# Minibinder design against Endozoicomonas glutaredoxin

Target, glutaredoxin from Endozoicomonas: MFKLKTVMLFLLALFVYQKWDLINNYFNPPPDFSVQHGGKVILYSAEWCGYCKETRKLLEHQNIPFYEYDIEKSAEGFKQFKRLKGKGVPLVFIGGEVVRGYDPSQILRLANEH

Starting minibinder: SKEEEEFMKTQIDLSIKRVFLSKELKEVKESGKLNKKKIEKLKKEIIGINKKQIKIAENFETDDEEMEALKAMLIIFAKIDIKQLQ

Predicted complex (target, then binder):
Amino acid sequence: MFKLKTVMLFLLALFVYQKWDLINNYFNPPPDFSVQHGGKVILYSAEWCGYCKETRKLLEHQNIPFYEYDIEKSAEGFKQFKRLKGKGVPLVFIGGEVVRGYDPSQILRLANEH
Amino acid sequence: SKEEEEFMKTQIDLSIKRVFLSKELKEVKESGKLNKKKIEKLKKEIIGINKKQIKIAENFETDDEEMEALKAMLIIFAKIDIKQLQ
Repeated sequence: MFKLKTVMLFLLALFVYQKWDLINNYFNPPPDFSVQHGGKVILYSAEWCGYCKETRKLLEHQNIPFYEYDIEKSAEGFKQFKRLKGKGVPLVFIGGEVVRGYDPSQILRLANEH
Repeated sequence: SKEEEEFMKTQIDLSIKRVFLSKELKEVKESGKLNKKKIEKLKKEIIGINKKQIKIAENFETDDEEMEALKAMLIIFAKIDIKQLQ
């Protein structure tokens, strides 16, 4: 029993670790680079990225204004991507939050909240 | 007790599966390579595990304060995960 409770507490701690970006964003909001672009959503992308193309299409179909950086061609885009702790593309800054990877449901939810 | 041990073993097994699936989902979503079918499959599997954990926890009765706190944490974390995946 004691060993099982310890294993479960470890697994709950791993769950918290996997969600750390969400917790940290609440207490230390990410830098808001959207102010440079009139408050628009920012898409960080790469030319080879199929998910980035799908994300762009989603933003266009929903008439969500956005600015796009290619992180391999734009030094400023890459700097912002690293400041937002980006690890892969797409990365979307929307409503003061960072959406990491392809997640149209989260983008739509955040767009509707703002 | 034997019921508490079985409950814990079941929840641990489900949590291990969820941890690995969640890591895989993050890697696929951030890869940049188009595979929407894989993303939807992983989301469905993780949501299914979260729902199963909630149902088992809600149906498990105990008077142990530590077990009640653990049940509450399992349920809250599973609900948060479902909301983020939907």

All structures and binding outcomes here were computed, and none was measured experimentally.

## 1. I16F + T62S

Predicted binding was much stronger, and this mutant became the incumbent. On binder helix 1, Ile16 had rested against target Leu11, whereas Phe16 reached Phe10 and Leu14. The larger ring probably covered this hydrophobic helix better. Neither Thr62 nor Ser62, in a binder loop, made lasting contact, though the mutations were not separated.

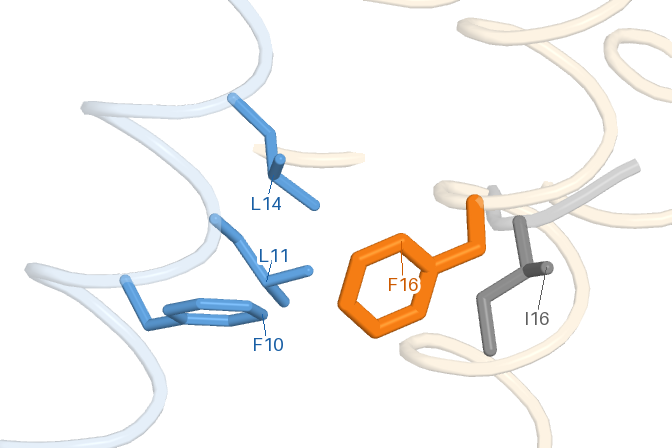
I16F beside target Phe10, Leu11 and Leu14, with the old side chain gray, the new one orange and target residues blue. Each close-up shows one of several predicted models, with close polar atoms joined by dashes; some don't hold up in repeat predictions, and the text doesn't count them.

## 2. I12T + K36V

The pair was expected to reduce affinity. On binder helix 2, Lys36 had lain against target Tyr102 and formed a salt bridge with Glu54; short, uncharged Val36 kept only glancing contacts. Thr12 traded target Val7 for Phe10, bringing a hydroxyl to a greasy surface.

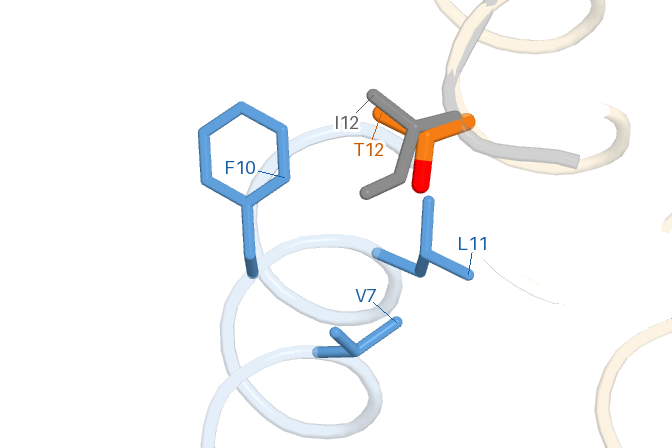
I12T with target Val7, Phe10 and Leu11.

## 3. S31I + D81L

A large predicted loss followed. Asp81, on binder helix 3, had hydrogen-bonded to target Gln18 and paired with Lys19. Leu81 packed against Phe15 and Gln18 but could form neither bond, a likely cost. Binder position 31 only grazed the target with either side chain.

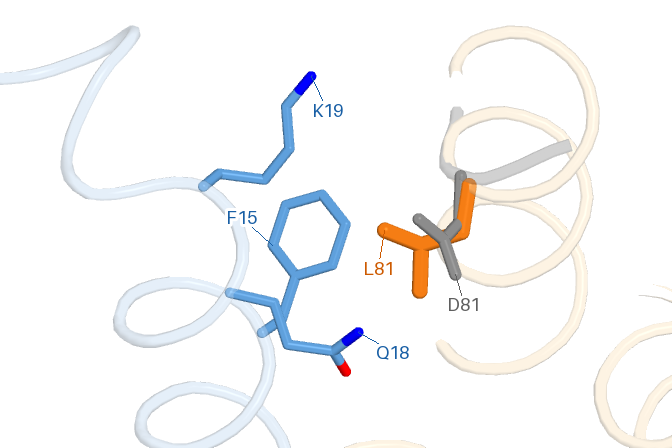
D81L with target Phe15, Gln18 and Lys19.

## 4. V19I + I39A + E66M + A69E

Predicted binding was weaker. Binder Ile19 added target Leu14 and Gln18 to its Tyr17 contact, but Ala39 gave up the packing of Ile39 against Tyr51 and Tyr102, and Met66 lost the salt bridge to Lys5. Those losses may have outweighed the addition. Binder position 69 stayed peripheral.

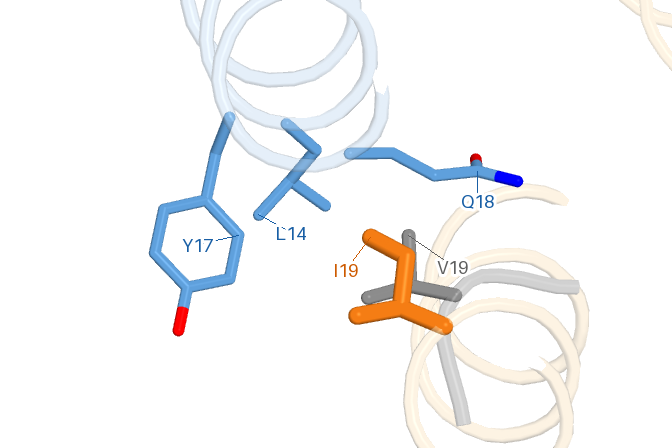
V19I with target Leu14, Tyr17 and Gln18.

## 5. L34M + E66Q + A69L + F77L

This mutant was expected to reduce affinity. In the binder loop, Met34 kept target Gly50 and Tyr51 and added Glu54. Neutral Gln66 turned the Lys5 salt bridge into a hydrogen bond, Leu77 exchanged Leu12 for Val16, and Leu69 made no stable contact. Binder Phe16 also left Phe10, so no single cause stood out.

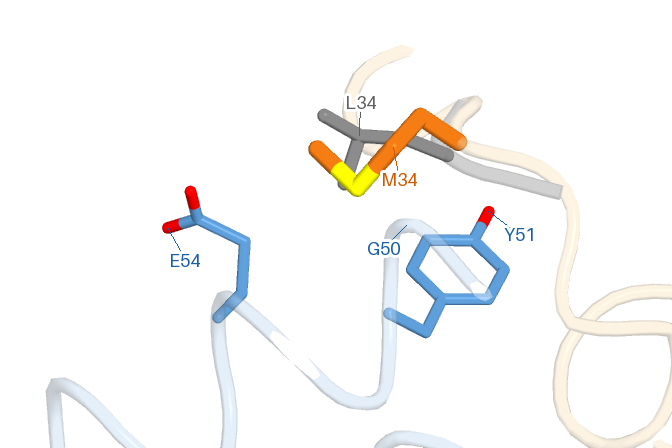
L34M with target Gly50, Tyr51 and Glu54.

## 6. K26A + L70Y

Predicted binding fell sharply. Binder Ala26 lost the salt bridge to target Asp21, although it also removed a positive charge near Lys87. On binder helix 3, Leu70 had touched target Leu4 and Met8, while bulkier Tyr70 kept only Met8. Either loss could have mattered.

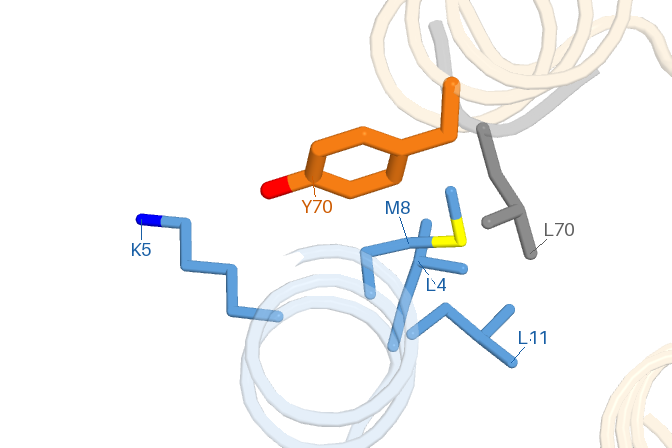
L70Y with target Leu4, Lys5, Met8 and Leu11.

## 7. R18M + M73F

The result was a predicted loss. Binder Arg18 had packed against target Gln18 and hydrogen-bonded to it; Met18, lacking a side-chain donor, hardly reached it. Phe73 moved from target Met8 to Leu11 and Leu12, a hydrophobic exchange that apparently did not compensate.

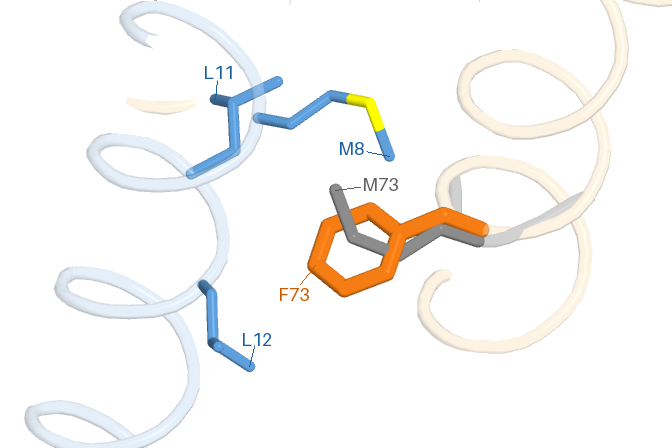
M73F with target Met8, Leu11 and Leu12.

## 8. I12T + K33R + L34Y + I80P

Predicted binding was far weaker. Pro80 lost the contact with target Phe15 and may have distorted binder helix 3, since proline lacks a backbone NH. Thr12 again swapped Val7 for Phe10. The binder loop changed little: Arg33 kept its backbone bond to target Tyr51, and Tyr34 added Glu54.

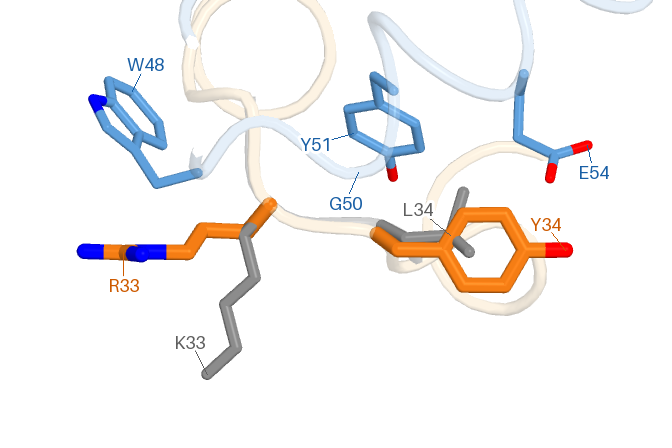
L34Y and K33R with target Trp48, Gly50, Tyr51 and Glu54.

## 9. F77I + Q86A

These mutations were expected to reduce affinity greatly, which their own contacts did not explain. Binder Ile77 still touched target Leu12 and Phe15, and terminal Ala86 gained a backbone hydrogen bond to Ser105. The cost may have been indirect, as binder Phe16 left Phe10 and Arg18 lost its bond to Gln18.

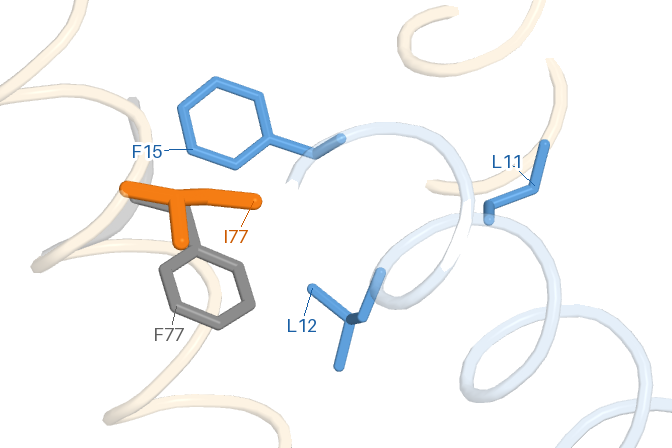
F77I with target Leu11, Leu12 and Phe15.

## 10. M8Q + N35D + I75R + Q84E

A predicted gain made this the incumbent, with all four mutations added to I16F + T62S. On binder helix 1, Gln8 gave up target Leu4 but kept Val7, and its amide hydrogen-bonded to the Phe2 backbone. On helix 3, Glu84 converted a hydrogen bond with target Lys19 into a salt bridge. Both plausibly helped, though neither was isolated. Binder Asp35 preserved the backbone bond to Tyr51, and position 75 remained outside the interface.

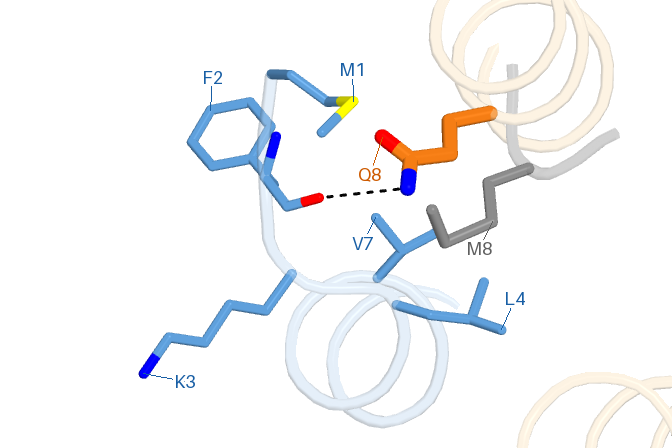
M8Q with target Met1, Phe2, Lys3, Leu4 and Val7.

## 11. I12D + K26H + E30F + E84Y

Predicted binding was much weaker, and the binder shifted on the target. Binder Asp12 put a charge against hydrophobic Met8 and Leu11, while His26 and Tyr84 lost the salt bridges to target Asp21 and Lys19. Binder Phe30 spread over Gly88, Val89, Arg100 and Gly101 but lost the backbone bond to Val89. The movement made individual effects hard to assign.

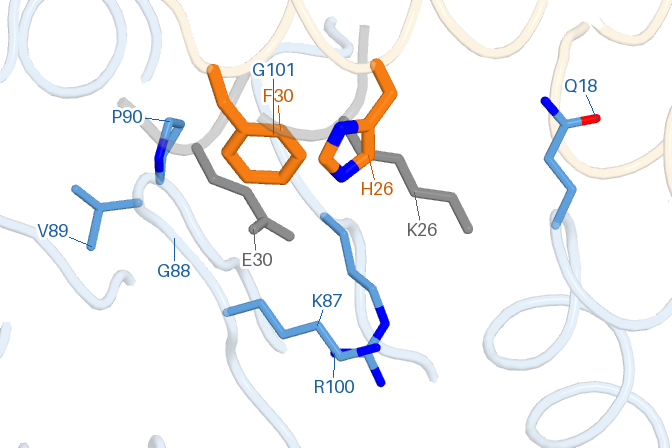
E30F and K26H with target Gln18, Lys87, Gly88, Val89, Arg100 and Gly101.

## 12. I12L + L34F + K36R + M73K

This combination gave a large predicted loss. Binder Met73 had covered target Met8 and Leu11; Lys73 touched Leu12 instead, probably an unfavorable setting for a charge. Arg36 kept the salt bridge to target Glu54 but stopped packing against it and Tyr102. Binder Leu12 and Phe34 retained their predecessors' partners.

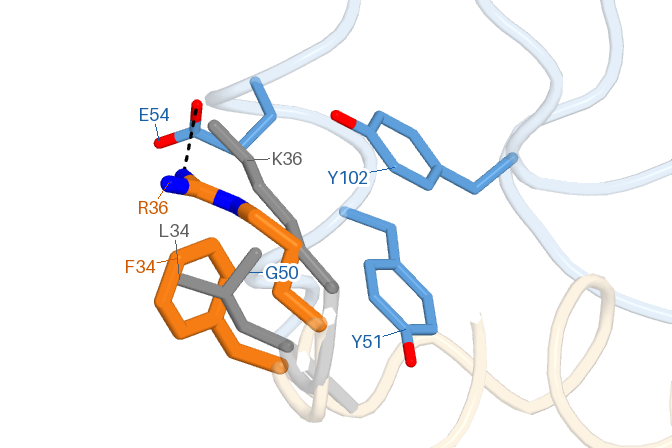
L34F and K36R with target Gly50, Tyr51, Glu54 and Tyr102.

## 13. F16W + V28I + L70V + E84A

Affinity was expected to decline. Binder Trp16 kept target Leu14 but lost Phe10, suggesting that a still larger ring fitted less well, and Ala84 gave up the Lys19 salt bridge. Binder Val70 added Leu4 to its Met8 contact, while Ile28, like Val28, only brushed Tyr51.

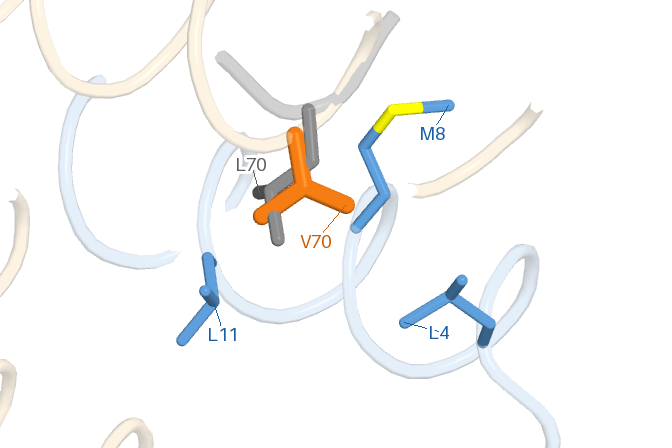
L70V with target Leu4, Met8 and Leu11.

## 14. I12Y + K29M + E30N + I39F

Predicted binding weakened substantially. Near the end of binder helix 1, Met29 preserved the packing and backbone bond of Lys29 but could not pair with target Asp103. Asn30 exchanged Gly88, Arg100 and the Val89 backbone bond for a hydrogen bond to the Gly101 backbone. Binder Phe39 lost Tyr51, and Tyr12 added Leu11. The damage seemed to center on the target's loops.

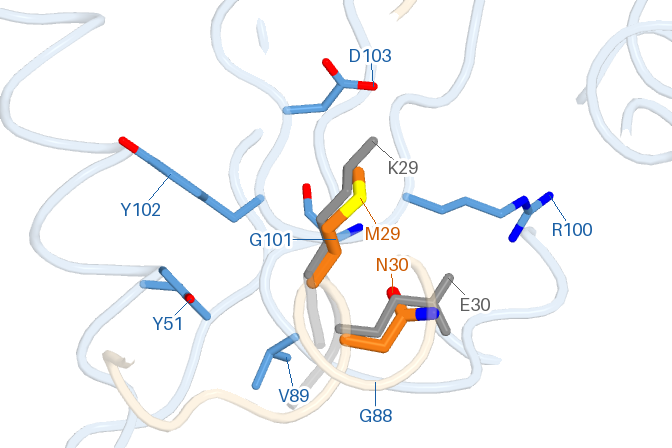
K29M and E30N with target Gly88, Val89, Arg100, Gly101, Tyr102 and Asp103.

## 15. V28A + K38I

Predicted binding was essentially unchanged, and the incumbent stayed. Binder Ala28 skimmed target Tyr51 as Val28 had, and Ile38 just reached it where Lys38 had made no lasting contact. Both positions appeared to contribute little.

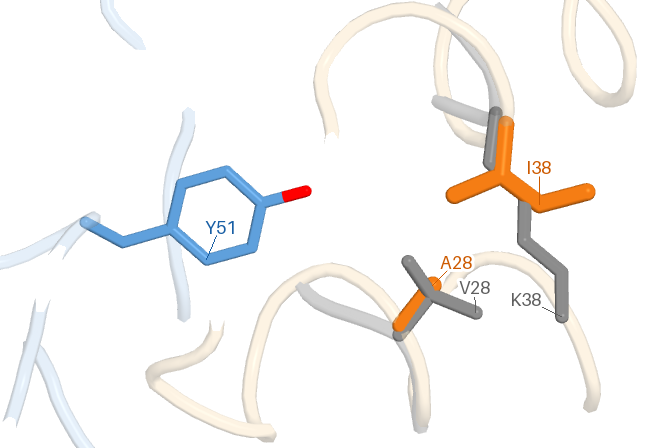
V28A and K38I with target Tyr51.

## 16. K29R + F77L + D81E + Q86N

Expected affinity held about level, so these mutations were not kept. Binder Arg29 preserved the salt bridge to target Asp103 and added a hydrogen bond to the Tyr102 backbone. Glu81 kept both bonds to Gln18 and Lys19, suggesting that charge mattered more than length at these positions. Binder Leu77 retained only Phe15, with no evident net cost, and Asn86 stayed marginal.

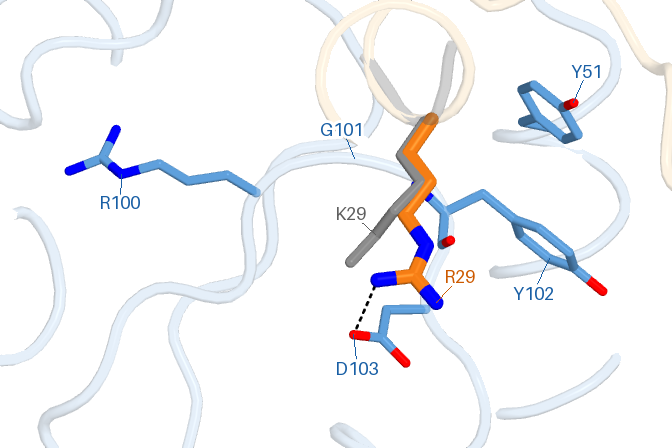
K29R with target Tyr51, Arg100, Gly101, Tyr102 and Asp103.

## 17. Q11E + K29E + K33R + K43Q

The predicted loss was large, and the binder changed position. Glu29 lost all the contacts of Lys29, plausibly because target Asp103 repelled the reversed charge. Binder Arg33 lost the bond to Tyr51 that it had kept in mutant 8, pointing to the displacement rather than arginine itself. Binder positions 11 and 43 had little contact before or after.

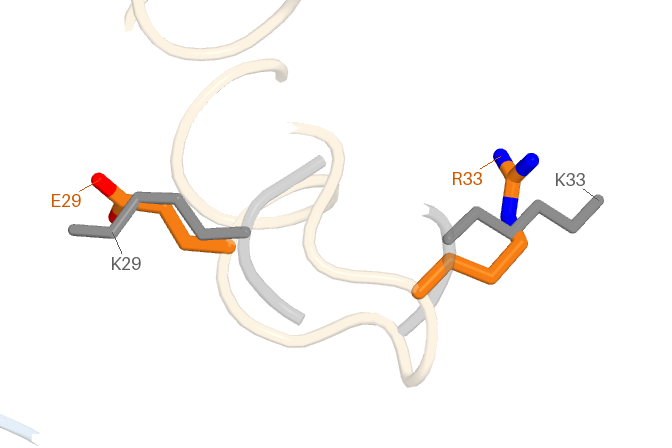
K29E and K33R, with the old binder overlaid on the new pose and no target residue near enough to draw.

## What the predictions favored

Mutant 10 was the best design overall, carrying M8Q + I16F + N35D + T62S + I75R + Q84E. Its modelled interface was confident, and its predicted binding was much stronger than the starting design's.

Final sequence: SKEEEEFQKTQIDLSFKRVFLSKELKEVKESGKLDKKKIEKLKKEIIGINKKQIKIAENFESDDEEMEALKAMLRIFAKIDIKELQ

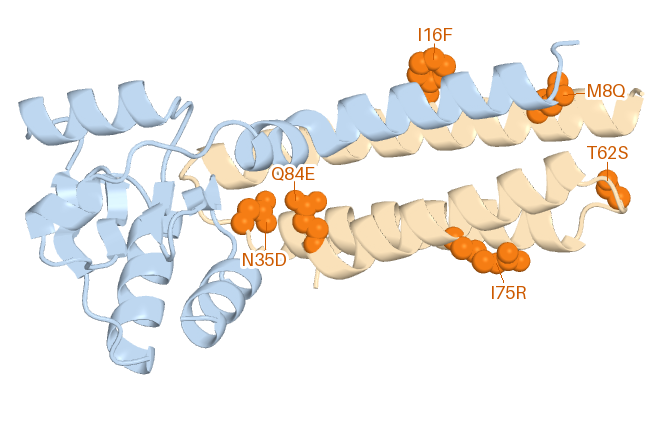
The final complex, with the target pale blue, the binder pale orange and side chains that differ from the start as orange spheres.

Although mutations always came in groups, the predictions favored a consistent pattern. The hydrophobic stretch of the target's N-terminal helix suited nonpolar partners: binder Phe16 against Phe10 and Leu14, supported by Ile12, Val19, Leu70, Met73, Phe77 and Ile80. Its polar borders suited binder Gln8 at the Phe2 backbone, Arg18 at Gln18, Lys26 at Asp21, and acidic side chains at 81 and 84 facing Lys19.

At the target's loops, the models favored lysine or arginine at binder position 29 for Asp103, Lys36 for Glu54 and Tyr102, and Ile39 against Tyr51 and Tyr102. Binder Glu30 and the loop from Gly32 to Asp35 supplied backbone hydrogen bonds to target Gly50, Tyr51 and Val89.

The predictions argued against putting charges at binder positions 12 and 73, removing or reversing the charges at 26, 29, 36, 81 and 84, and placing proline in helix 3. Extra bulk at 34 or 70, or beyond phenylalanine at 16, appeared only in mutants with weaker predicted binding.